The target is a hemerythrin-like metal-binding protein from Dongia, possibly one domain of it, and the binder is an antibody Fv with a heavy and a light chain, each numbered sequentially from its first residue. All structures here are modelled, and every change in binding is a computed prediction, not a laboratory measurement.

Target sequence: MYTLTPAMLTGIAQLDAEHHDLVAAINQLRAAEADGTASDCGKQLRRFRDLLATHFESEEIYLRLLNYPWAGHHADHHGSILTMLDQLQEALLGGERQPGGIAEECYSELLGTVLTMDLRFLNWHQELQSRSR

Starting design: VH: EVQLLESGGGLVQPGGSLRLSCAASGFTFSSYFMAWVRQAPGKGLEWVSRIFQDGSITHYADSVKGRFTISRDNSKNTLYLQMNSLRAEDTAVYYCAGLKLSYSSSGRGIGITMSFHWGQGTLVTVSS VL: DIQMTQSPSSLSASVGDRVTITCRASQSISSYLAWYQQKPGKAPKLLIYKASTLQTGVPSRFSGSGSGTEFSLTISGLQPDDFATYYCQQSDSSPWTFGQGTKVEIK

A model of the two together, with the target as the first chain:
């Protein structure tokens, strides 16, 4: 069972709620891997991919509302993740990839994105709040 | 009913000061990015200033930077614009605007909704 | 600053016409472009954000397209309520900037 740890929180309620939903979707995919066919895993992977794409769109708009200097680089990274998930979906349904380990890959991508890209934003945001005192 | 009501506009001499207010009702003010947008008579629109939900981050157009200060009081549901060292080119209708992203995450209802509200504007005239 | 150039500056059209307004950015803004409608004496109204996403409550006869530097707003089957001035606006980089506007008039 994957969880959203305190270290992964951005402090922005909307984004943290979106991250909770993503972890819940990863756990549904994990259950489908254990008990399901490639079709069942493909369905849950598509759901996660669509939820992640919506989260990325929300986050990208939010970063620009804040005038985050590296919003463009952040968005490019998001695009590469979605491309990788589309390729994984095709491989799974085409038989080149078997069910198993997919939920762990999705969680590792989410964790990596949060711990590298979103924390850079959080540090930048906290720096600005300190200066506004 | 959502409302944004600007006030504090008027006639002022060059070099003078005005403070604009925008009273918000009908929505959760503290969850919105707030902004001032102006429109000179017969001209297009210009973003003047923006402020983050908690007031911690602000942005200004170069034309007003150092002269205008945006602020908000979330306990009073009010946005402010302090305008100092006013110039003739600051003559415009000033609109208060609020923006919030909302998203839905259910099995089939994934999506983003943008809530975007504008006030009716208040006229500022800077003239001798 | 990113300059936004709209074309045409004005146009005359009849009810039922299909009209297209274009907007060009001086540098890539990805898809961070919005379209607004403004009638005389009124505040602007958001029609489209993120280049092609229709705002809630906006009629489906409005559509947006484009990415990078070239964008368009299309009104399919122009209605009397659509005679207004239209603005594009980029939200990719600060300062956020508007195009100069396109006035759509009744023929």
């Amino acid at each position: 069972m994957y969880t959203l740890t305190p270290a992964m929180l951005t402090g922005i309620a909307q984004l943290d709620a979106e991250h909770h939903d993503l972890v819940a979707a990863i756990n549904q995919l994990r259950a489908a891997e254990a008990d399901g066919t490639a079709s069942d895993c493909g369905k849950q992977l598509r759901r996660f991919r669509d939820l992640l794409a919506t989260h990325f769109e929300s986050e990208e708009i939010y970063l620009r509302l804040l005038n985050y200097p590296w919003a463009g680089h952040h968005a490019d990274h998001h695009g590469s993740i979605l491309t990788m998930l589309d390729q994984l979906q095709e491989a799974l349904l085409g038989g080149e990839r078997q069910p198993g380990g997919i939920a762990e890959e999705c969680y590792s991508e989410l964790l990596g994105t949060v711990l590298t890209m979103d924390l850079r934003f959080l540090n930048w945001h906290q720096e600005l709040q300190s200066r506004s005192r | 009913e959502v409302q944004l009501l600007e006030s504090g506009g008027g006639l002022v001499q060059p070099g003078g000061s005005l403070r604009l207010s925008c009273a918000a009702s009908g929505f959760t003010f503290s969850s919105y990015f707030m902004a001032w947008v102006r429109q000179a008579p017969g001209k297009g629109l210009e973003w003047v200033s923006r402020i983050f939900q908690d007031g911690s981050i602000t942005h200004y157009a170069d034309s007003v930077k150092g002269r205008f200060t945006i602020s908000r009081d979330n306990s009073k549901n009010t946005l402010y614009l302090q305008m100092n060292s006013l110039r003739a080119e600051d003559t415009a209708v000033y609109y208060c605007a609020g923006l919030k992203l909302s998203y839905s995450s259910s099995g089939r209802g994934i999506g983003i909704t943008m809530s975007f509200h504008w006030g009716q504007g208040t006229l500022v005239t800077v003239s001798s | 600053d990113i300059q936004m150039t709209q074309s045409p500056s004005s146009l005359s059209a009849s009810v039922g016409d299909r009209v297209t307004i274009t907007c060009r950015a001086s540098q890539s803004i990805s898809s961070y472009l919005a379209w607004y409608q403004q009638k005389p004496g009124k505040a602007p109204k958001l029609l489209i954000y993120k280049a092609s996403t229709l705002q809630t409550g906006v009629p489906s006869r409005f559509s947006g397209s484009g990415s990078g530097t070239e964008f368009s707003l299309t009104i399919s089957g122009l209605q009397p309520d659509d005679f207004a001035t239209y603005y594009c606006q980029q939200s990719d980089s600060s300062p956020w900037t508007f195009g100069q506007g396109t006035k759509v008039e009744i023929k």

## Round 1: heavy Tyr103Asp

The first substitution, in CDR-H3 of the heavy chain, is Tyr103Asp. It is predicted to be harmful, so the starting design remains the parent. In the parent, heavy Tyr103 lies against target Glu18 and Thr54. The model gives no reliable placement for the variant, so its new contacts can't be read. A likely reason is charge: aspartate swaps a broad aromatic ring for a small acid beside the acidic Glu18.

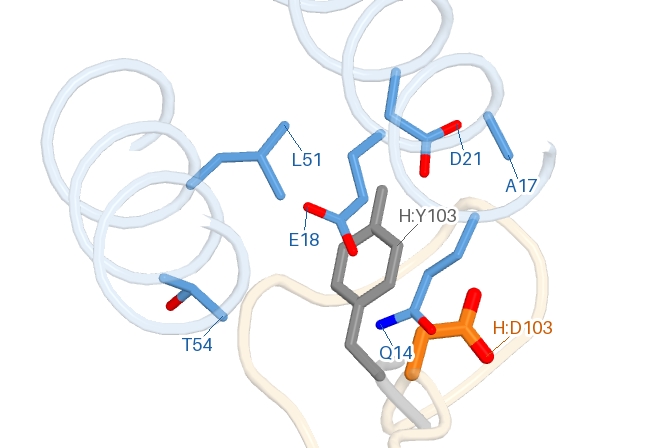
Heavy Tyr103Asp laid onto the earlier design's pose, near target Glu18 and Thr54, with the old side chain in gray, the new one in orange and the target's residues in blue. Only one of the repeated predictions is pictured each time, with dashes for its possible hydrogen bonds; the description keeps to bonds found in a majority of the models.

## Round 2: heavy Ser105Met

Also in CDR-H3, Ser105Met replaces a small polar side chain with a long, greasy one. Predicted affinity falls, and the parent stays. Heavy Ser105 hydrogen-bonds to target Asp21 in the parent and rests against it. The variant's pose is too uncertain to show what replaces this, but methionine is poorly suited to pairing with an acid, which may account for the loss.

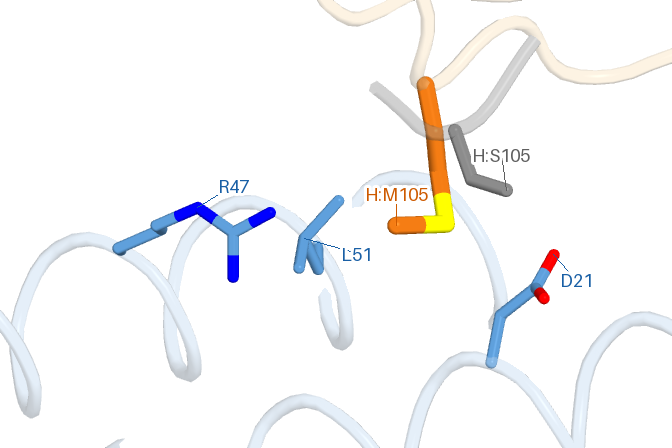
Heavy Ser105Met beside target Asp21, Arg47 and Leu51.

## Round 3: heavy Phe33Tyr

In CDR-H1, Phe33Tyr adds a single hydroxyl group to an aromatic ring. The change is predicted to be deleterious, and the parent is kept. Heavy Phe33 nestles against target Tyr62, Leu65 and Leu66, a largely greasy patch. Although the variant's own contacts are not dependably modelled, a plausible cause is the cost of placing a polar hydroxyl among those hydrophobic neighbors.

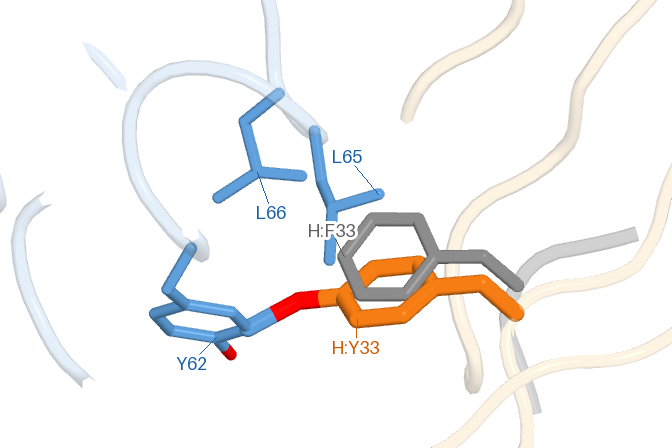
Heavy Phe33Tyr at target Tyr62, Leu65 and Leu66.

## Round 4: heavy Ser56Asp

Ser56Asp puts an acid in CDR-H2. Predicted affinity is lower, and the parent is unchanged. Heavy Ser56 sits against target Gln129 in the parent, while the variant has no trustworthy pose. Heavy Asp54 lies two residues away, so one possibility is that a second negative charge is unwelcome in this short stretch. The contacts alone don't settle it.

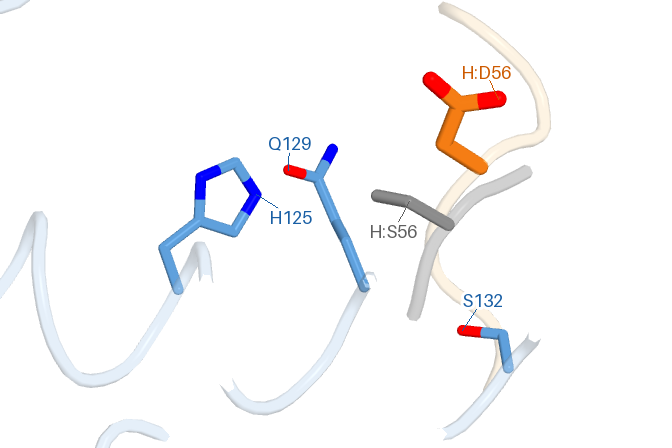
Heavy Ser56Asp near target His125, Gln129 and Ser132.

## Round 5: heavy His59Leu + Tyr103Trp

Two substitutions arrive together: His59Leu in CDR-H2 and Tyr103Trp in CDR-H3. The pair is predicted to be beneficial and becomes the new parent. Heavy Leu59 touches target Asn67, just as His59 did. Heavy Trp103 keeps Glu18 and Thr54, reaches Leu51 and His55 as well, and hydrogen-bonds to Asp21. Elsewhere, heavy Ser56 gains a hydrogen bond to His125, and heavy Ile57 now meets Leu66. The larger aromatic surface of tryptophan probably contributes, but the two changes are not tested apart, so neither can claim the gain.

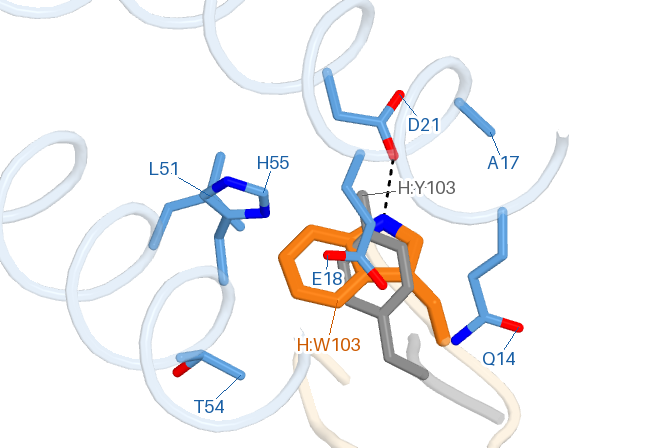
Heavy Tyr103Trp among target Glu18, Asp21, Leu51, Thr54 and His55.

## Round 6: light Tyr32Lys

Attention moves to the light chain, where Tyr32Lys alters CDR-L1. Predicted affinity falls, and the parent from round 5 stands. Light Tyr32 hydrogen-bonds to target Glu60 and Arg64 and packs against Ile61 and Arg64. Light Lys32 instead brings its positive charge close to Arg64, also positive, and this repulsion is the likely problem. Light Lys50 forms a salt bridge with Glu57 but leaves Ile61, and the backbone hydrogen bond from light Ser94 to Asn67 disappears. The new salt bridge evidently does not make up the difference.

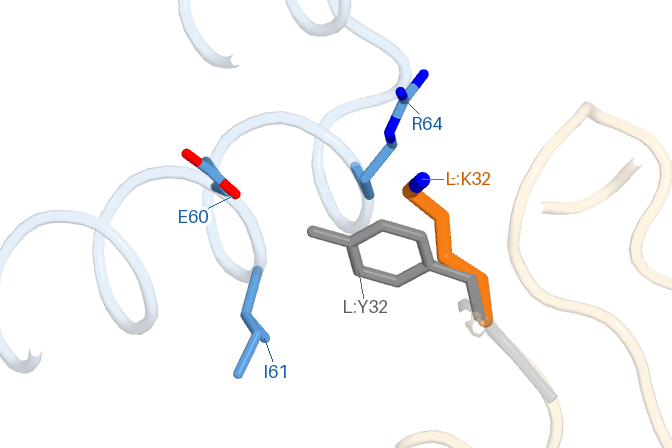
Light Tyr32Lys facing target Glu60, Ile61 and Arg64.

## Round 7: heavy Trp103Leu + Ile112Leu

Both substitutions, Trp103Leu and Ile112Leu, fall in CDR-H3. Together they are predicted to be neutral, and the parent is retained. Heavy Leu103 still touches target Glu18, Thr54 and His55 but gives up Leu51 and the hydrogen bond to Asp21. Heavy Leu112 keeps Glu57 and Ser58 and loses Thr54. Light Ser94 also loses its backbone hydrogen bond to Asn67. These contacts lean toward a loss and don't explain the even result; one change may offset the other, but the pair can't show it.

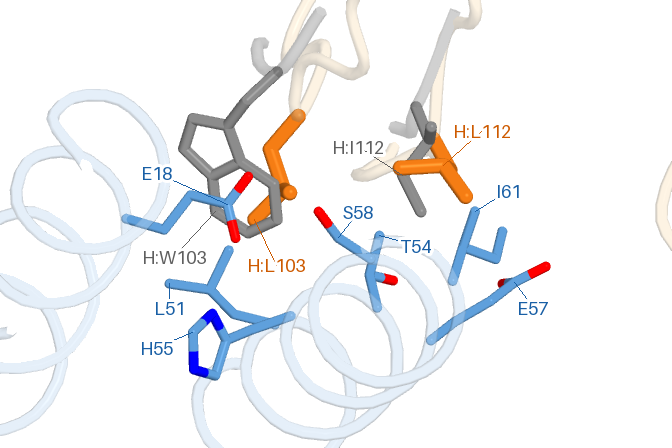
Heavy Trp103Leu and Ile112Leu near target Glu18, Leu51, Thr54, His55, Glu57 and Ser58.

## Round 8: heavy Ser56Arg + Leu59Arg

Ser56Arg and Leu59Arg place two arginines in CDR-H2. The combination is predicted to be harmful, and the parent is not replaced. There, heavy Ser56 hydrogen-bonds to target His125 and rests on Gln129, while heavy Leu59 covers Asn67. With no confident placement for either arginine, the fate of those contacts is unknown. Two bulky positive charges may simply fit poorly where small or greasy side chains sat, though the round can't say which matters more.

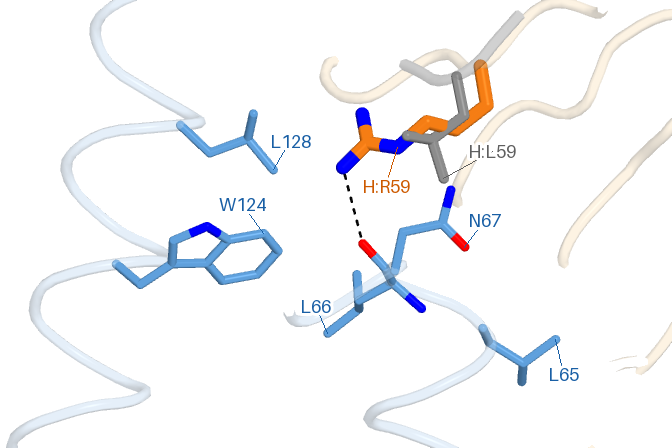
Heavy Leu59Arg near target Leu66, Asn67, Trp124 and Leu128.

## Round 9: heavy Trp103Pro

Trp103Pro puts a small, rigid residue in CDR-H3. Predicted affinity is essentially unchanged, and the parent stays. Heavy Trp103's contacts with target Glu18, Leu51, Thr54 and His55 vanish, as does its hydrogen bond to Asp21; heavy Pro103 touches only Gln14. The whole pose shifts, however. The backbone of heavy Ser56 bonds to Ser132 while that residue's link to His125 is lost, heavy Leu101 reaches Leu65, heavy Ile110 reaches Glu18, and heavy Ile57 lets go of Leu66 and Trp124. The new contacts may roughly repay the lost ones.

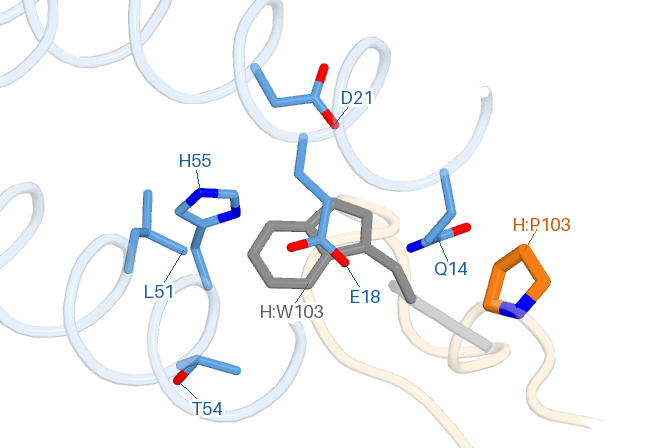
Heavy Trp103Pro near target Gln14, Glu18, Asp21, Leu51, Thr54 and His55.

## Round 10: heavy Ile112Tyr

In CDR-H3, Ile112Tyr trades an aliphatic side chain for a larger aromatic one with a hydroxyl. Predicted affinity rises, and the variant becomes the new parent. Heavy Tyr112 keeps the contacts of Ile112 with target Thr54, Glu57 and Ser58, then adds Ile61 and a hydrogen bond to Glu57. Heavy Trp103 also picks up Gln14 and Ser58, while heavy Ser56 loses its hydrogen bond to His125. The likely reason is that tyrosine offers both a broad surface and a polar group on a patch that can use both.

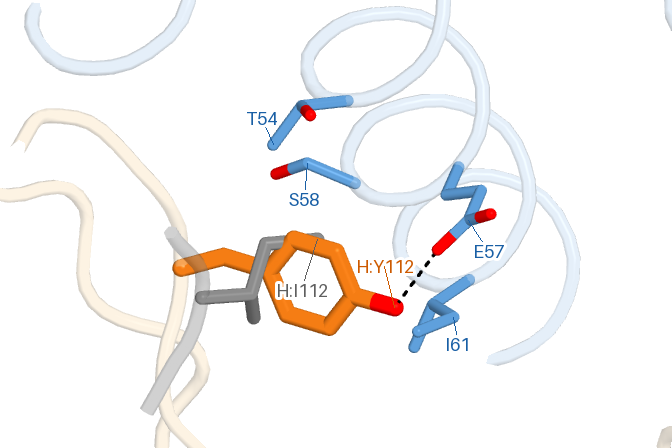
Heavy Ile112Tyr against target Thr54, Glu57, Ser58 and Ile61.

## Round 11: heavy Arg50Leu

Arg50Leu removes a positive charge from CDR-H2. Predicted affinity is far lower, and the round 10 parent is kept. The side chain of heavy Arg50 hydrogen-bonds to the backbone of target Leu65; heavy Leu50 can only pack against that residue. Around it, heavy Phe52 and Leu59 gain Leu65, and heavy Gln53 bonds to Tyr62, but heavy Phe33 loses Leu66, heavy Phe52 loses His125 and heavy Ser56 loses Gln129. Losing the arginine's polar anchor is the probable cause.

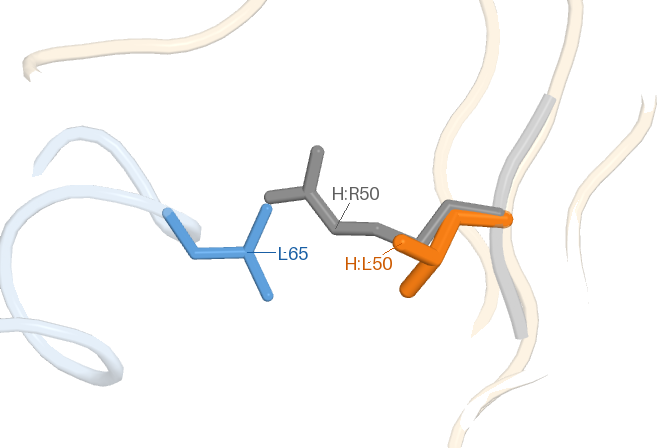
Heavy Arg50Leu at target Leu65, with the old binder laid onto the new pose.

## Round 12: heavy Trp103Leu

Trp103Leu returns, this time alone and with Tyr112 in the parent. It is predicted to be deleterious, and the parent holds. Heavy Leu103 keeps target Gln14 and Glu18 but loses Leu51, Thr54, His55, Ser58 and the hydrogen bond to Asp21. The backbone of heavy Ser56 gains a bond to Ser132. Leucine's smaller, nonpolar side chain probably can't replace what tryptophan does here. In round 7 the same substitution, paired with Ile112Leu, cost nothing overall, so its effect seems to depend on its surroundings.

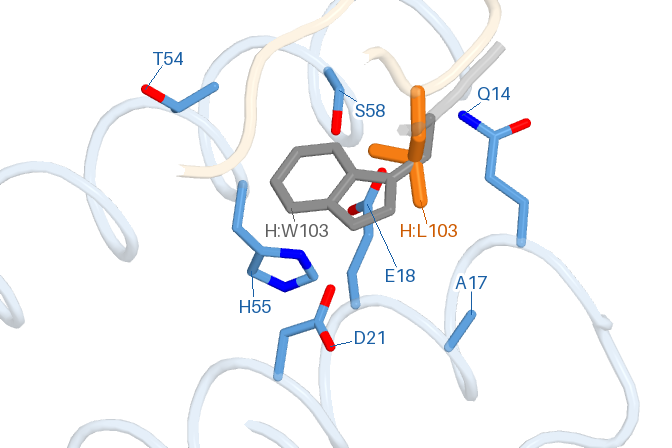
Heavy Trp103Leu near target Gln14, Glu18, Asp21, Thr54, His55 and Ser58.

## Round 13: heavy Arg50Ser + light Tyr32Arg

This round changes both chains, with Arg50Ser in heavy CDR-H2 and Tyr32Arg in light CDR-L1. Predicted affinity drops sharply, and the parent remains. At stake are heavy Arg50's hydrogen bond to the backbone of target Leu65 and light Tyr32's contacts with Glu60, Ile61 and Arg64. The variant's pose is not reliable enough to follow them. Serine is much shorter than arginine, and light Arg32 would bring positive charge toward Arg64; either could hurt, and the pair does not separate them.

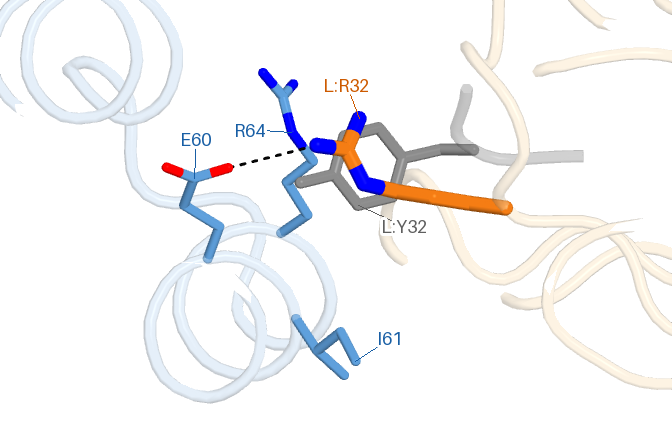
Light Tyr32Arg near target Glu60, Ile61 and Arg64.

## Round 14: heavy Phe52Val

In CDR-H2, Phe52Val shrinks an aromatic side chain to a small aliphatic one. Predicted affinity is much higher, and the variant becomes the new parent. Heavy Val52 keeps target Leu66 but gives up Tyr62 and His125. In return, heavy Ser56 regains its hydrogen bond to His125, and light Ser94 forms one with Asn67. Perhaps the smaller side chain lets its neighbors settle better, though these contacts don't fully explain so large a gain.

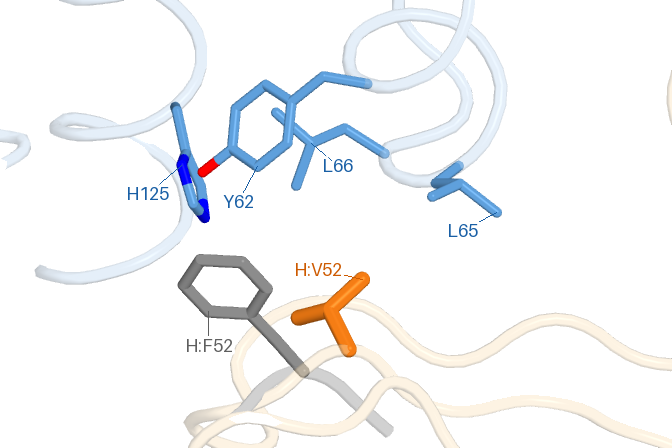
Heavy Phe52Val near target Tyr62, Leu66 and His125.

## Round 15: heavy Ile57Val + Ser105Phe

Ile57Val trims a side chain in CDR-H2, while Ser105Phe enlarges one in CDR-H3. Together they are predicted to be strongly harmful, and the round 14 parent stays. Heavy Ile57 packs on target Leu66, Trp124, His125 and Leu128. Heavy Val57 has only faint contact with Leu66, Asn67, Trp124 and Leu128. Heavy residue 105 grazes Asp21 both before and after. The shorter valine may fill its greasy pocket less well, but phenylalanine's share of the damage is unknown.

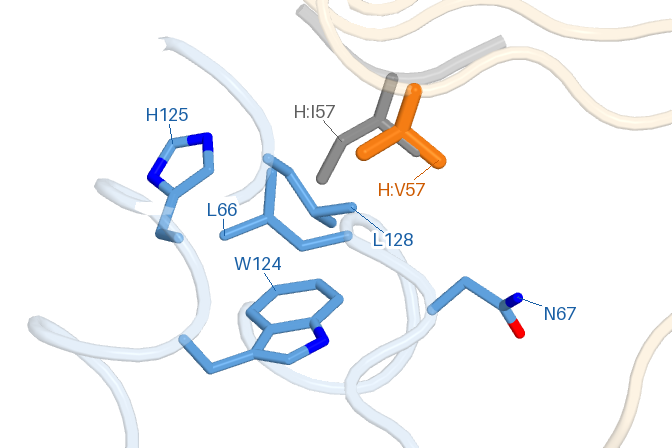
Heavy Ile57Val at target Leu66, Trp124, His125 and Leu128.

## Round 16: heavy Asp54Gln

Asp54Gln, in CDR-H2, replaces an acid with a longer, neutral side chain. Predicted affinity falls, and the parent is kept. Heavy Asp54 hydrogen-bonds to target Gln129, whereas heavy Gln54 holds no lasting contact with the target. Nearby, heavy Ser56 loses its hydrogen bond to His125, heavy Ile57 loses His125 and heavy Leu101 loses Tyr62. Glutamine can also hydrogen-bond, so its extra length or missing charge may be what spoils the match.

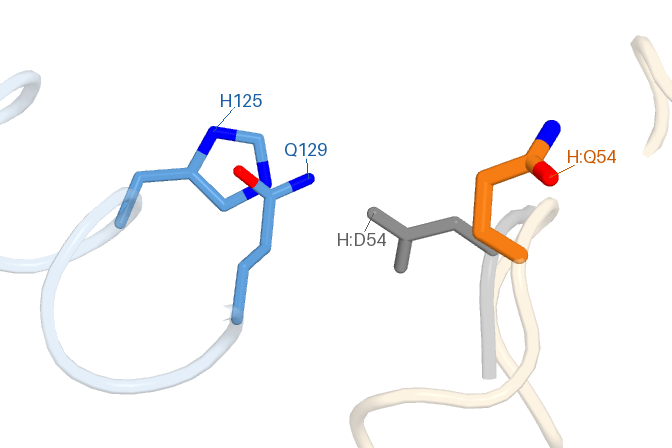
Heavy Asp54Gln near target His125 and Gln129.

## The resulting design

The best design overall is the round 14 variant, which carries heavy Phe52Val, His59Leu, Tyr103Trp and Ile112Tyr. Its predicted affinity is far higher than that of the starting design.

Final design: VH: EVQLLESGGGLVQPGGSLRLSCAASGFTFSSYFMAWVRQAPGKGLEWVSRIVQDGSITLYADSVKGRFTISRDNSKNTLYLQMNSLRAEDTAVYYCAGLKLSWSSSGRGIGYTMSFHWGQGTLVTVSS VL: DIQMTQSPSSLSASVGDRVTITCRASQSISSYLAWYQQKPGKAPKLLIYKASTLQTGVPSRFSGSGSGTEFSLTISGLQPDDFATYYCQQSDSSPWTFGQGTKVEIK

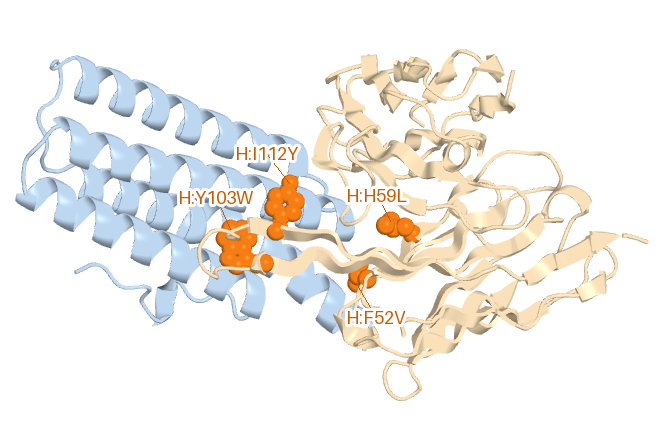
The whole final complex, with the target in pale blue, the binder in pale orange and the side chains that differ from the start as orange spheres.

## What this target wants from a binder

The predictions favor a heavy chain that mixes greasy contacts with a few well-placed polar ones. In CDR-H2, position 50 wants arginine to hold the backbone of target Leu65, and position 54 wants aspartate for Gln129. Position 52 favors small valine over phenylalanine. Position 56 is best left as serine: aspartate is predicted to hurt, as is arginine when paired with Arg59. Isoleucine at 57 and leucine at 59 look suitable, but both were tested only in pairs.

In CDR-H1, position 33 prefers plain phenylalanine against Tyr62, Leu65 and Leu66. In CDR-H3, position 112 favors tyrosine, which packs and also bonds to Glu57. Tryptophan at 103 beats leucine once Tyr112 is present, though proline and a leucine pair came out even before that. Serine at 105 is preferred to methionine.

On the light chain, tyrosine at 32 suits the patch around Glu60, Ile61 and Arg64. Lysine there is predicted to hurt, so added positive charge near Arg64 is best avoided, as is an acid at heavy 103, close to Glu18.